# A minibinder for an Amycolatopsis DUF6292 protein

The binder covers an exposed strand edge on a DUF6292 domain-containing protein from Amycolatopsis, along with the hydrophobic side chains and charged loops around it.

Target: MPSVLDTHLDQELALTRGLRGYVSEVATAIGSGGEACTFDFDAPVSAYVALDWRLPAHPGRDVALLWDEAHGWSAAIETHSGEDLIVIAYRGGRPVADPRAVVRFVADVRAGLGSPVPPEPARLTRDELTALLAPYRRPDAR

Starting binder: RRRPYVTVWYELPLLDPNGRPVVVSVPVVRRRDDDDDDEDDREDFYELALSVARHRLRRRERRR

Backbone model:
Amino acid sequence: MPSVLDTHLDQELALTRGLRGYVSEVATAIGSGGEACTFDFDAPVSAYVALDWRLPAHPGRDVALLWDEAHGWSAAIETHSGEDLIVIAYRGGRPVADPRAVVRFVADVRAGLGSPVPPEPARLTRDELTALLAPYRRPDAR
Amino acid sequence: RRRPYVTVWYELPLLDPNGRPVVVSVPVVRRRDDDDDDEDDREDFYELALSVARHRLRRRERRR
């Protein structure tokens, strides 16, 4: 039987690989690269995707796509320092959405659509989140 | 290995197009990097938050 410590390490690695694979697939689908992605695996688990386009309503501001385990995908605009991001739209629904649904969300945001009202926070356990991300896991060596 | 993003709610007391008081709440995600906010960053944040809030009020008016 693996030790309790070994079991926790295996679970953390599965989450990490799953999230990296998932967000990278979304970033690729929206036309960004994996190098645009930043992750935080401490609670709450989150990700950031830098975008290379601007919104007409805020042409002087950088735009980012954000993900976290409670709220799912959202779009935000940055202060000039990049220290604060103001969320302008939430996708809603399930936090681990099909990448094609996220592509549609991004298209809506670019068209000036989307609700700024945060969704009810999901209450996923780490095991549940890891299971939802499992289809997206990537081999470690990459 | 620094800081997760933290989400806070920022409330802006504004006037709607009819001159009535409203409060617009905007969700703000902060990169928590140990750096303190300086006054220029705070002013930039306020300008951006105000721009977002005003844009949302204009969209509400169009729905009439």
């Amino acid at each position: 039987m693996p030790s309790v410590l070994d079991t926790h390490l295996d679970q953390e690695l599965a989450l990490t690989r799953g999230l990296r694979g998932y967000v990278s697939e979304v970033a690729t689908a929206i036309g960004s690269g994996g190098e645009a992605c930043t992750f935080d695996f401490d609670a709450p688990v989150s990700a950031y995707v830098a975008l290379d386009w601007r919104l007409p309503a805020h042409p002087g501001r950088d735009v980012a796509l954000l993900w976290d385990e409670a709220h799912g995908w959202s779009a935000a605009i940055e202060t000039h320092s990049g220290e604060d991001l103001i969320v302008i739209a939430y996708r809603g629904g399930r936090p681990v959405a099909d990448p094609r649904a996220v592509v549609r969300f991004v298209a809506d945001v670019r068209a000036g659509l989307g609700s700024p009202v945060p969704p009810e926070p999901a209450r996923l356990t780490r095991d549940e989140l890891t299971a939802l991300l499992a289809p997206y896991r990537r081999p470690d060596a990459r | 290995r620094r800081r997760p993003y933290v989400t806070v709610w920022y409330e802006l007391p504004l006037l709607d197009p009819n001159g009535r008081p409203v409060v617009v709440s905007v969700p703000v995600v902060r990169r928590r990097d140990d750096d303190d906010d300086d006054e220029d960053d705070r002013e930039d944040f306020y300008e951006l938050a105000l721009s977002v809030a005003r844009h949302r009020l204009r969209r509400r008016e169009r729905r009439r």

The binder's second strand pairs with target residues E83 to V87, while its helix lies across the target's I77, T79 and I86. All structures and effects here come from comparing computer predictions, not from measurements. Each variant is judged against the parent, the best design so far.

## V29->K/D44->E

Binder V29 pairs with the target's L85 backbone and contacts L66, while helix residue D44 salt-bridges target R61 and hydrogen-bonds to H80. What happens when both change?

The modelled interaction gets much weaker, and no reliable pose emerges. Lysine may bring charge into a hydrophobic spot, but either replacement could be responsible.

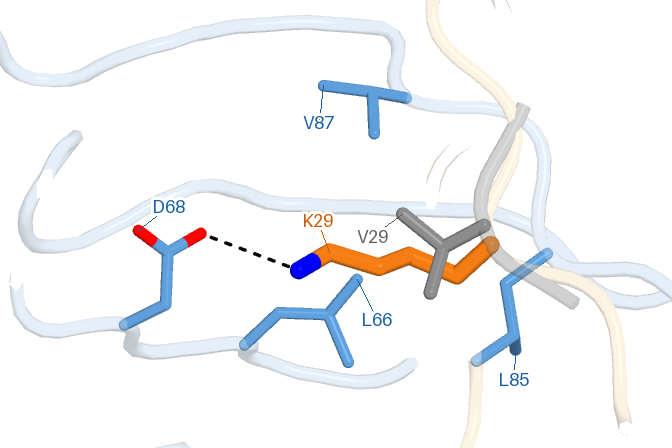
V29->K near target L66, L85 and V87, with the old side chain gray, the new one orange and target residues blue. In every panel, a dashed line is a polar contact in that particular model; the text follows the consensus of the predictions, so the two can differ.

## Y5->F/D44->E

What if D44 is lengthened while binder Y5, resting on target Y48 and L85, loses its hydroxyl?

The predicted loss is large, with the binder's placement uncertain. Suspicion falls on the shared D44->E, whose extra carbon may misplace the carboxylate, though it is not tested alone.

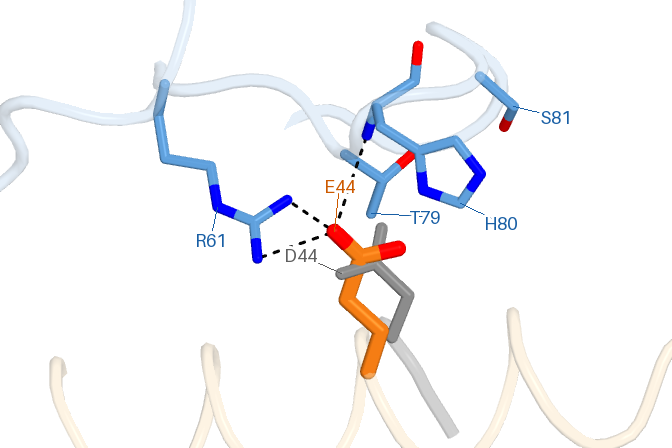
D44->E beside target R61, T79 and H80.

## F45->M/L48->M

On the binder helix, F45 touches target T79, D84 and I86, and L48 touches R61, I77 to T79, and I86. How do methionines compare?

The modelled interface improves, and this variant becomes the parent. M45 touches only D84, while M48 adds D84 and L85. Flexible side chains may seat the helix better, although binder P27 loses its backbone bond to target V87.

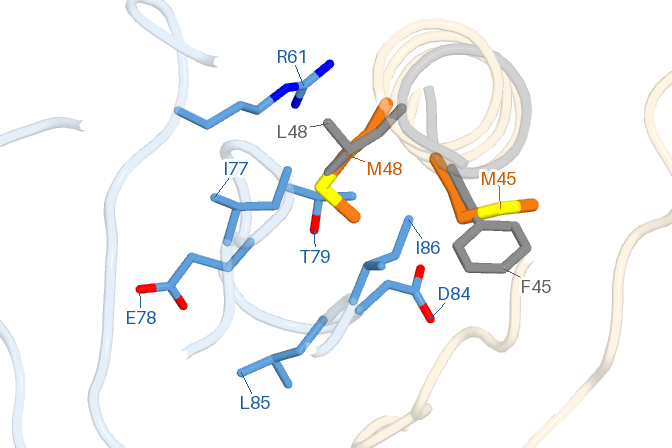
F45->M/L48->M among target I77, T79, D84 and I86.

## D44->E/S51->Q

Binder D44 bonds to target R61 and H80, and binder S51 to target H58. Can longer side chains serve?

The modelled interaction weakens sharply, leaving no dependable pose. Both bonds may need a short reach, and every variant with E44 has now fared badly.

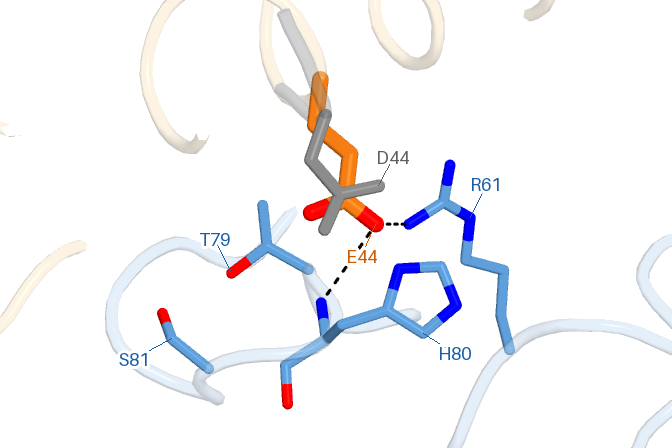
D44->E near target R61, H80 and S81.

## E47->L

Binder E47 only grazes target R61. What does leucine do here?

It brings a predicted loss. L47 also grazes R61, so contacts explain little; a longer-range attraction between opposite charges may be missing.

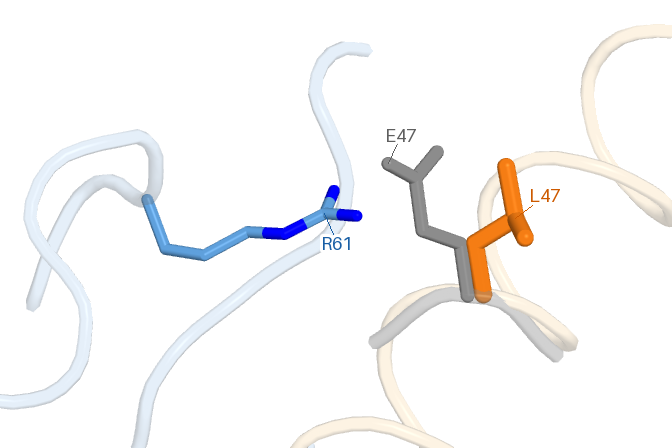
E47->L beside target R61.

## D44->P/E47->S/H55->R/R56->K

Along the binder helix, D44 and E47 face target R61, H55 touches A57, and R56 meets V87 and P116. What follows from replacing all four?

The modelled interface deteriorates greatly, with no trustworthy pose. Proline removes the carboxylate and can distort a helix, but its share cannot be separated.

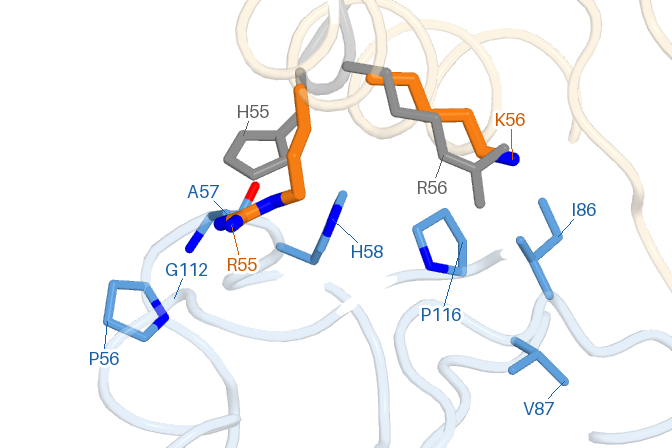
H55->R/R56->K overlaid on the parent's pose, near target A57, V87 and P116.

## D41->L/V52->L

Binder D41 sits near the like-charged target E83, and binder V52 contacts target H58 and I86. How do leucines fare?

A large predicted loss follows, and the pose is unresolved. Any relief of repulsion may be outweighed by crowding at position 52.

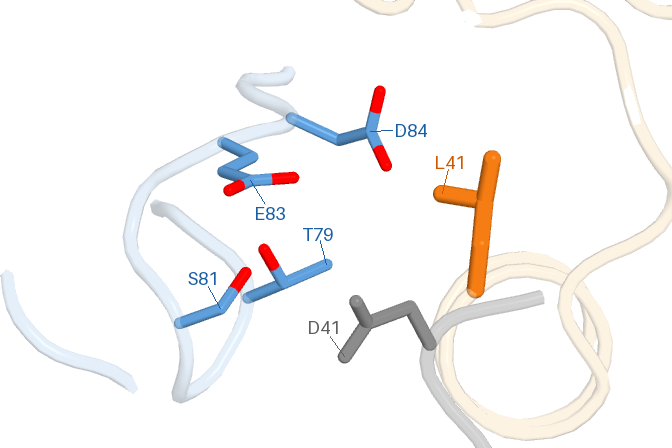
D41->L overlaid on the parent's pose, near target E83 and D84.

## R31->G/R32->L

Binder R31 pairs with the backbone of target E83, which binder R32 brushes. What if both arginines go?

The modelled interaction becomes far weaker, without a settled pose. Glycine may loosen the strand's end, and positive charge is lost beside an acidic patch.

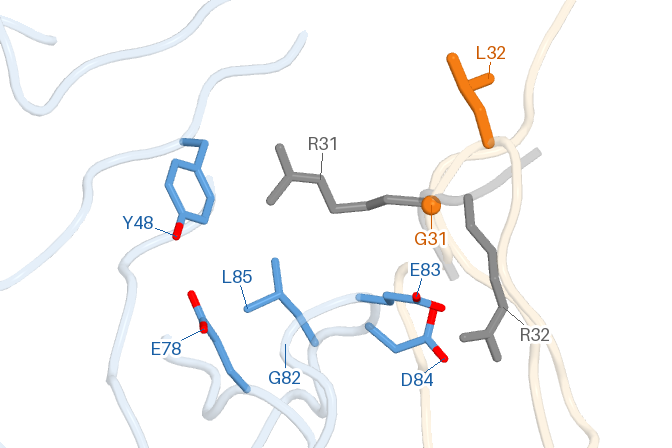
R31->G/R32->L near target E83, D84 and L85.

## M48->I

Binder M48 nestles among target R61, I77, T79 and I86. Is isoleucine equivalent?

The predicted loss is severe, and no convincing pose remains. Unlike leucine and methionine, isoleucine branches next to the backbone, which probably fits this helical site poorly.

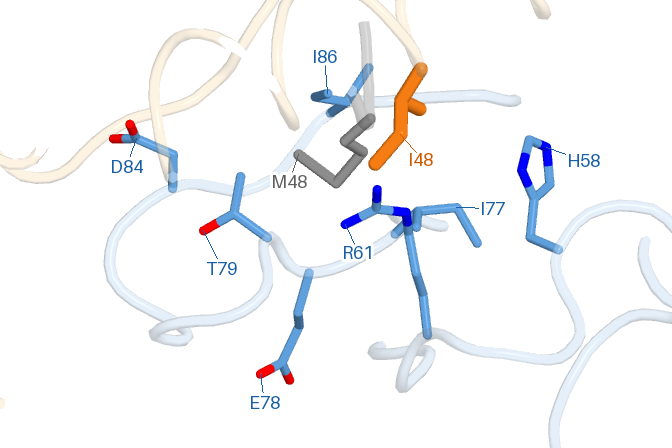
M48->I among target R61, I77, T79 and I86.

## R2->Y/R62->D

Binder R2 salt-bridges target D42, while binder R62 has no lasting contact. What does replacing them do?

The modelled interaction is essentially unchanged, and the parent stays. Neither new residue holds a steady contact, suggesting that this salt bridge matters little.

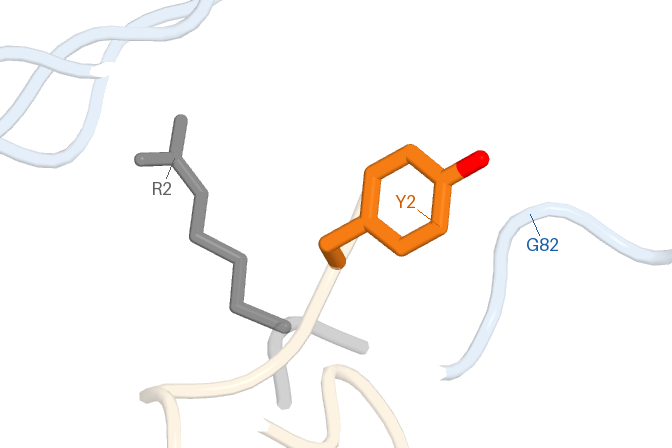
R2->Y, with the old binder overlaid on the new pose and target G82 drawn.

## E47->W

Can tryptophan stand in for binder E47, at the fringe of target R61?

The modelled interface deteriorates badly, and the pose becomes uncertain. As with leucine, the negative charge is gone, and bulk may add to the cost.

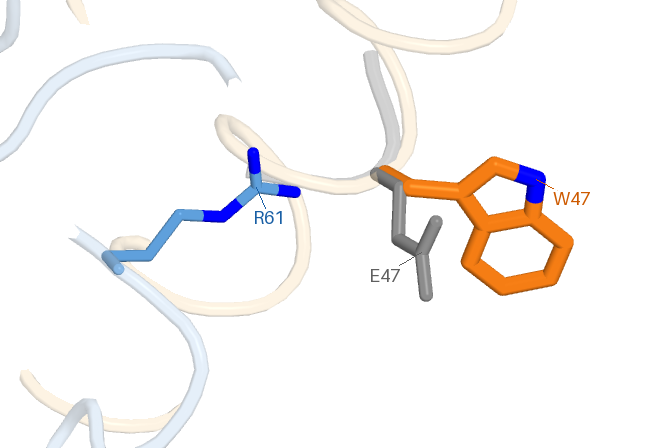
E47->W overlaid on the parent's pose, beside target R61.

## P27->E/M48->L

Binder P27 skims target L85 and I86, while M48 lies against I77, T79 and I86. How does a strand glutamate work with the original leucine?

The result is a predicted gain and a new parent. E27 restores backbone pairing with target V87 and hydrogen-bonds to Y90, while L48 keeps the central hydrophobic contacts. Removing proline plausibly regularizes the strand, though neither replacement is isolated.

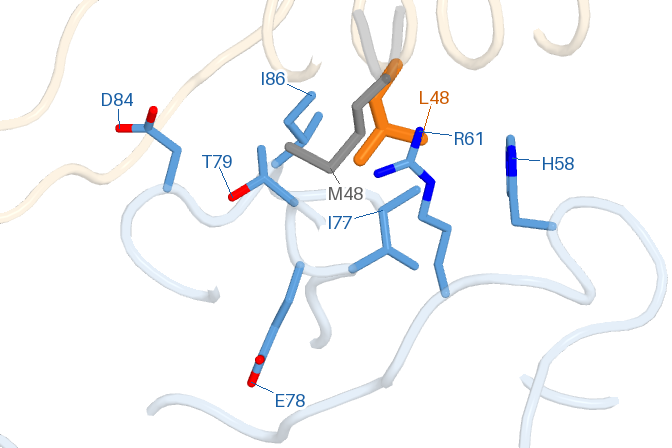
M48->L among target R61, I77, T79 and I86.

## R2->L/P4->G/D41->R/H55->D

Binder R2 and P4 brush the target around D40, binder D41 lies near target E83, and H55 touches target A57. What do these replacements bring?

The modelled interaction gets stronger, and all four carry forward. L2 lies against target S46 to Y48, R41 salt-bridges target D84, and G4 and D55 make little or no contact. Turning repulsion into attraction at position 41 is a plausible contributor.

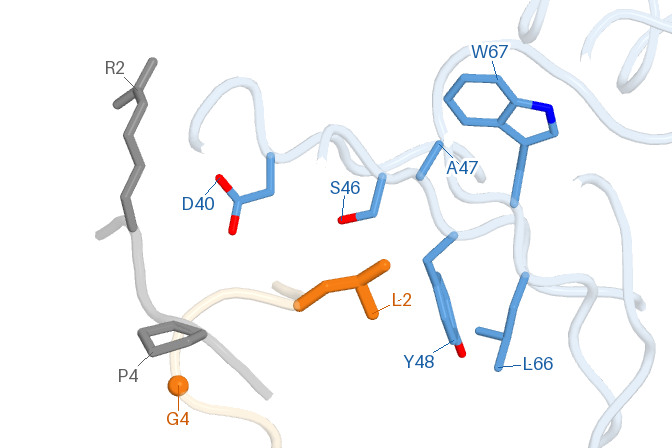
R2->L/P4->G near target D40, S46 and Y48, with the old binder overlaid on the new pose.

## R1->Y/V29->D/R31->I/V52->A

Binder R1 has no steady partner, V29 and R31 pair with target L85 and E83, and V52 contacts I86 and I88. How does this combination fare?

There is a heavy predicted loss and no reliable pose. Aspartate suits strands poorly and alanine covers less hydrophobic surface, so several causes are possible.

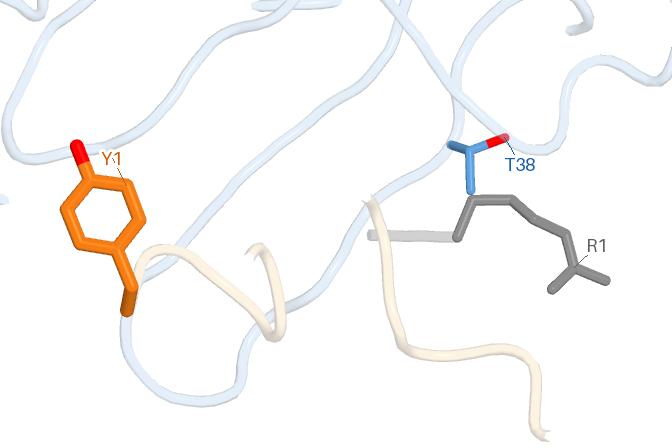
R1->Y overlaid on the parent's pose, near target T38.

## E47->M/R56->Y

Binder E47 borders target R61, while R56 bonds to the target's V87 backbone and touches P116. What happens without their charges?

The modelled interaction gets much weaker. M47 has no steady contact, and Y56 lies along target S115 to V117 without the V87 bond. Binder R30 also loses its salt bridge to target D84. The new packing apparently cannot replace these polar interactions.

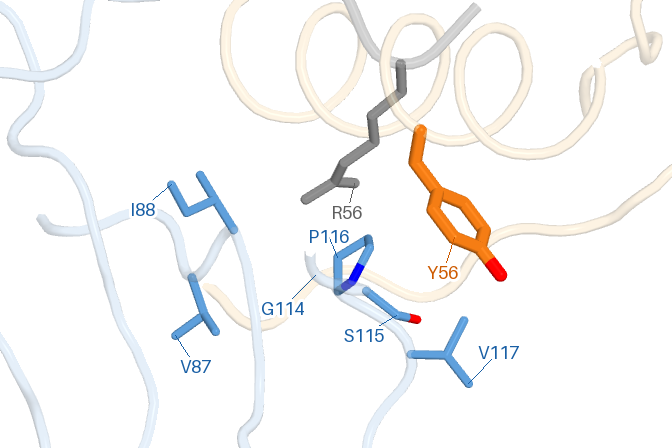
R56->Y near target V87, S115, P116 and V117.

## D34->A

Binder loop residue D34 makes no stable target contact. Does alanine make a difference?

The modelled interface improves, and the replacement is kept. A34 rests against target E83; shedding a negative charge probably lets the loop approach this acidic patch.

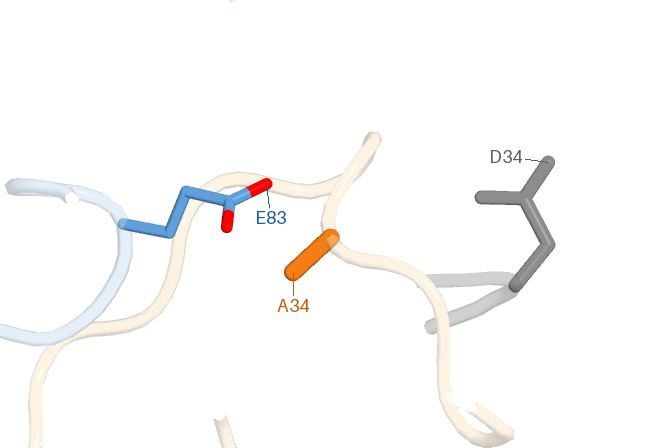
D34->A beside target E83, with the old binder overlaid on the new pose.

## What does this target want from a binder?

The D34->A variant is the best overall, with a confidently modelled interface and a large predicted gain over the start. It also carries R2->L/P4->G/P27->E/D41->R/F45->M/H55->D.

Final binder: RLRGYVTVWYELPLLDPNGRPVVVSVEVVRRRDADDDDEDRREDMYELALSVARDRLRRRERRR

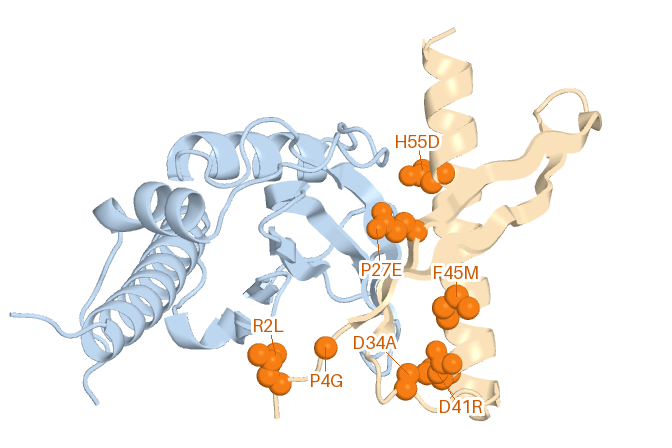
The final complex, with the target pale blue, the binder pale orange and side chains changed from the start as orange spheres.

The predictions favor a binder strand that pairs with target V87, L85 and E83 through positions 27, 29 and 31, with glutamate at 27 reaching Y90. On the helix, they favor leucine or methionine at 48 and valine at 52 over the target's isoleucines, with methionine at 45 alongside.

Around that core, they favor the short D44 and S51 facing target R61, H80 and H58, glutamate at 47, and arginine at 56 for the V87 backbone. The target's acidic E83 and D84 suit arginines at binder positions 30, 31 and 41, and alanine at 34.

Single replacements argue against isoleucine at 48, hydrophobic residues at 47 and aspartate at 34. Lengthening D44 and putting charge at 29 also look unfavorable, though that evidence comes only from combined replacements.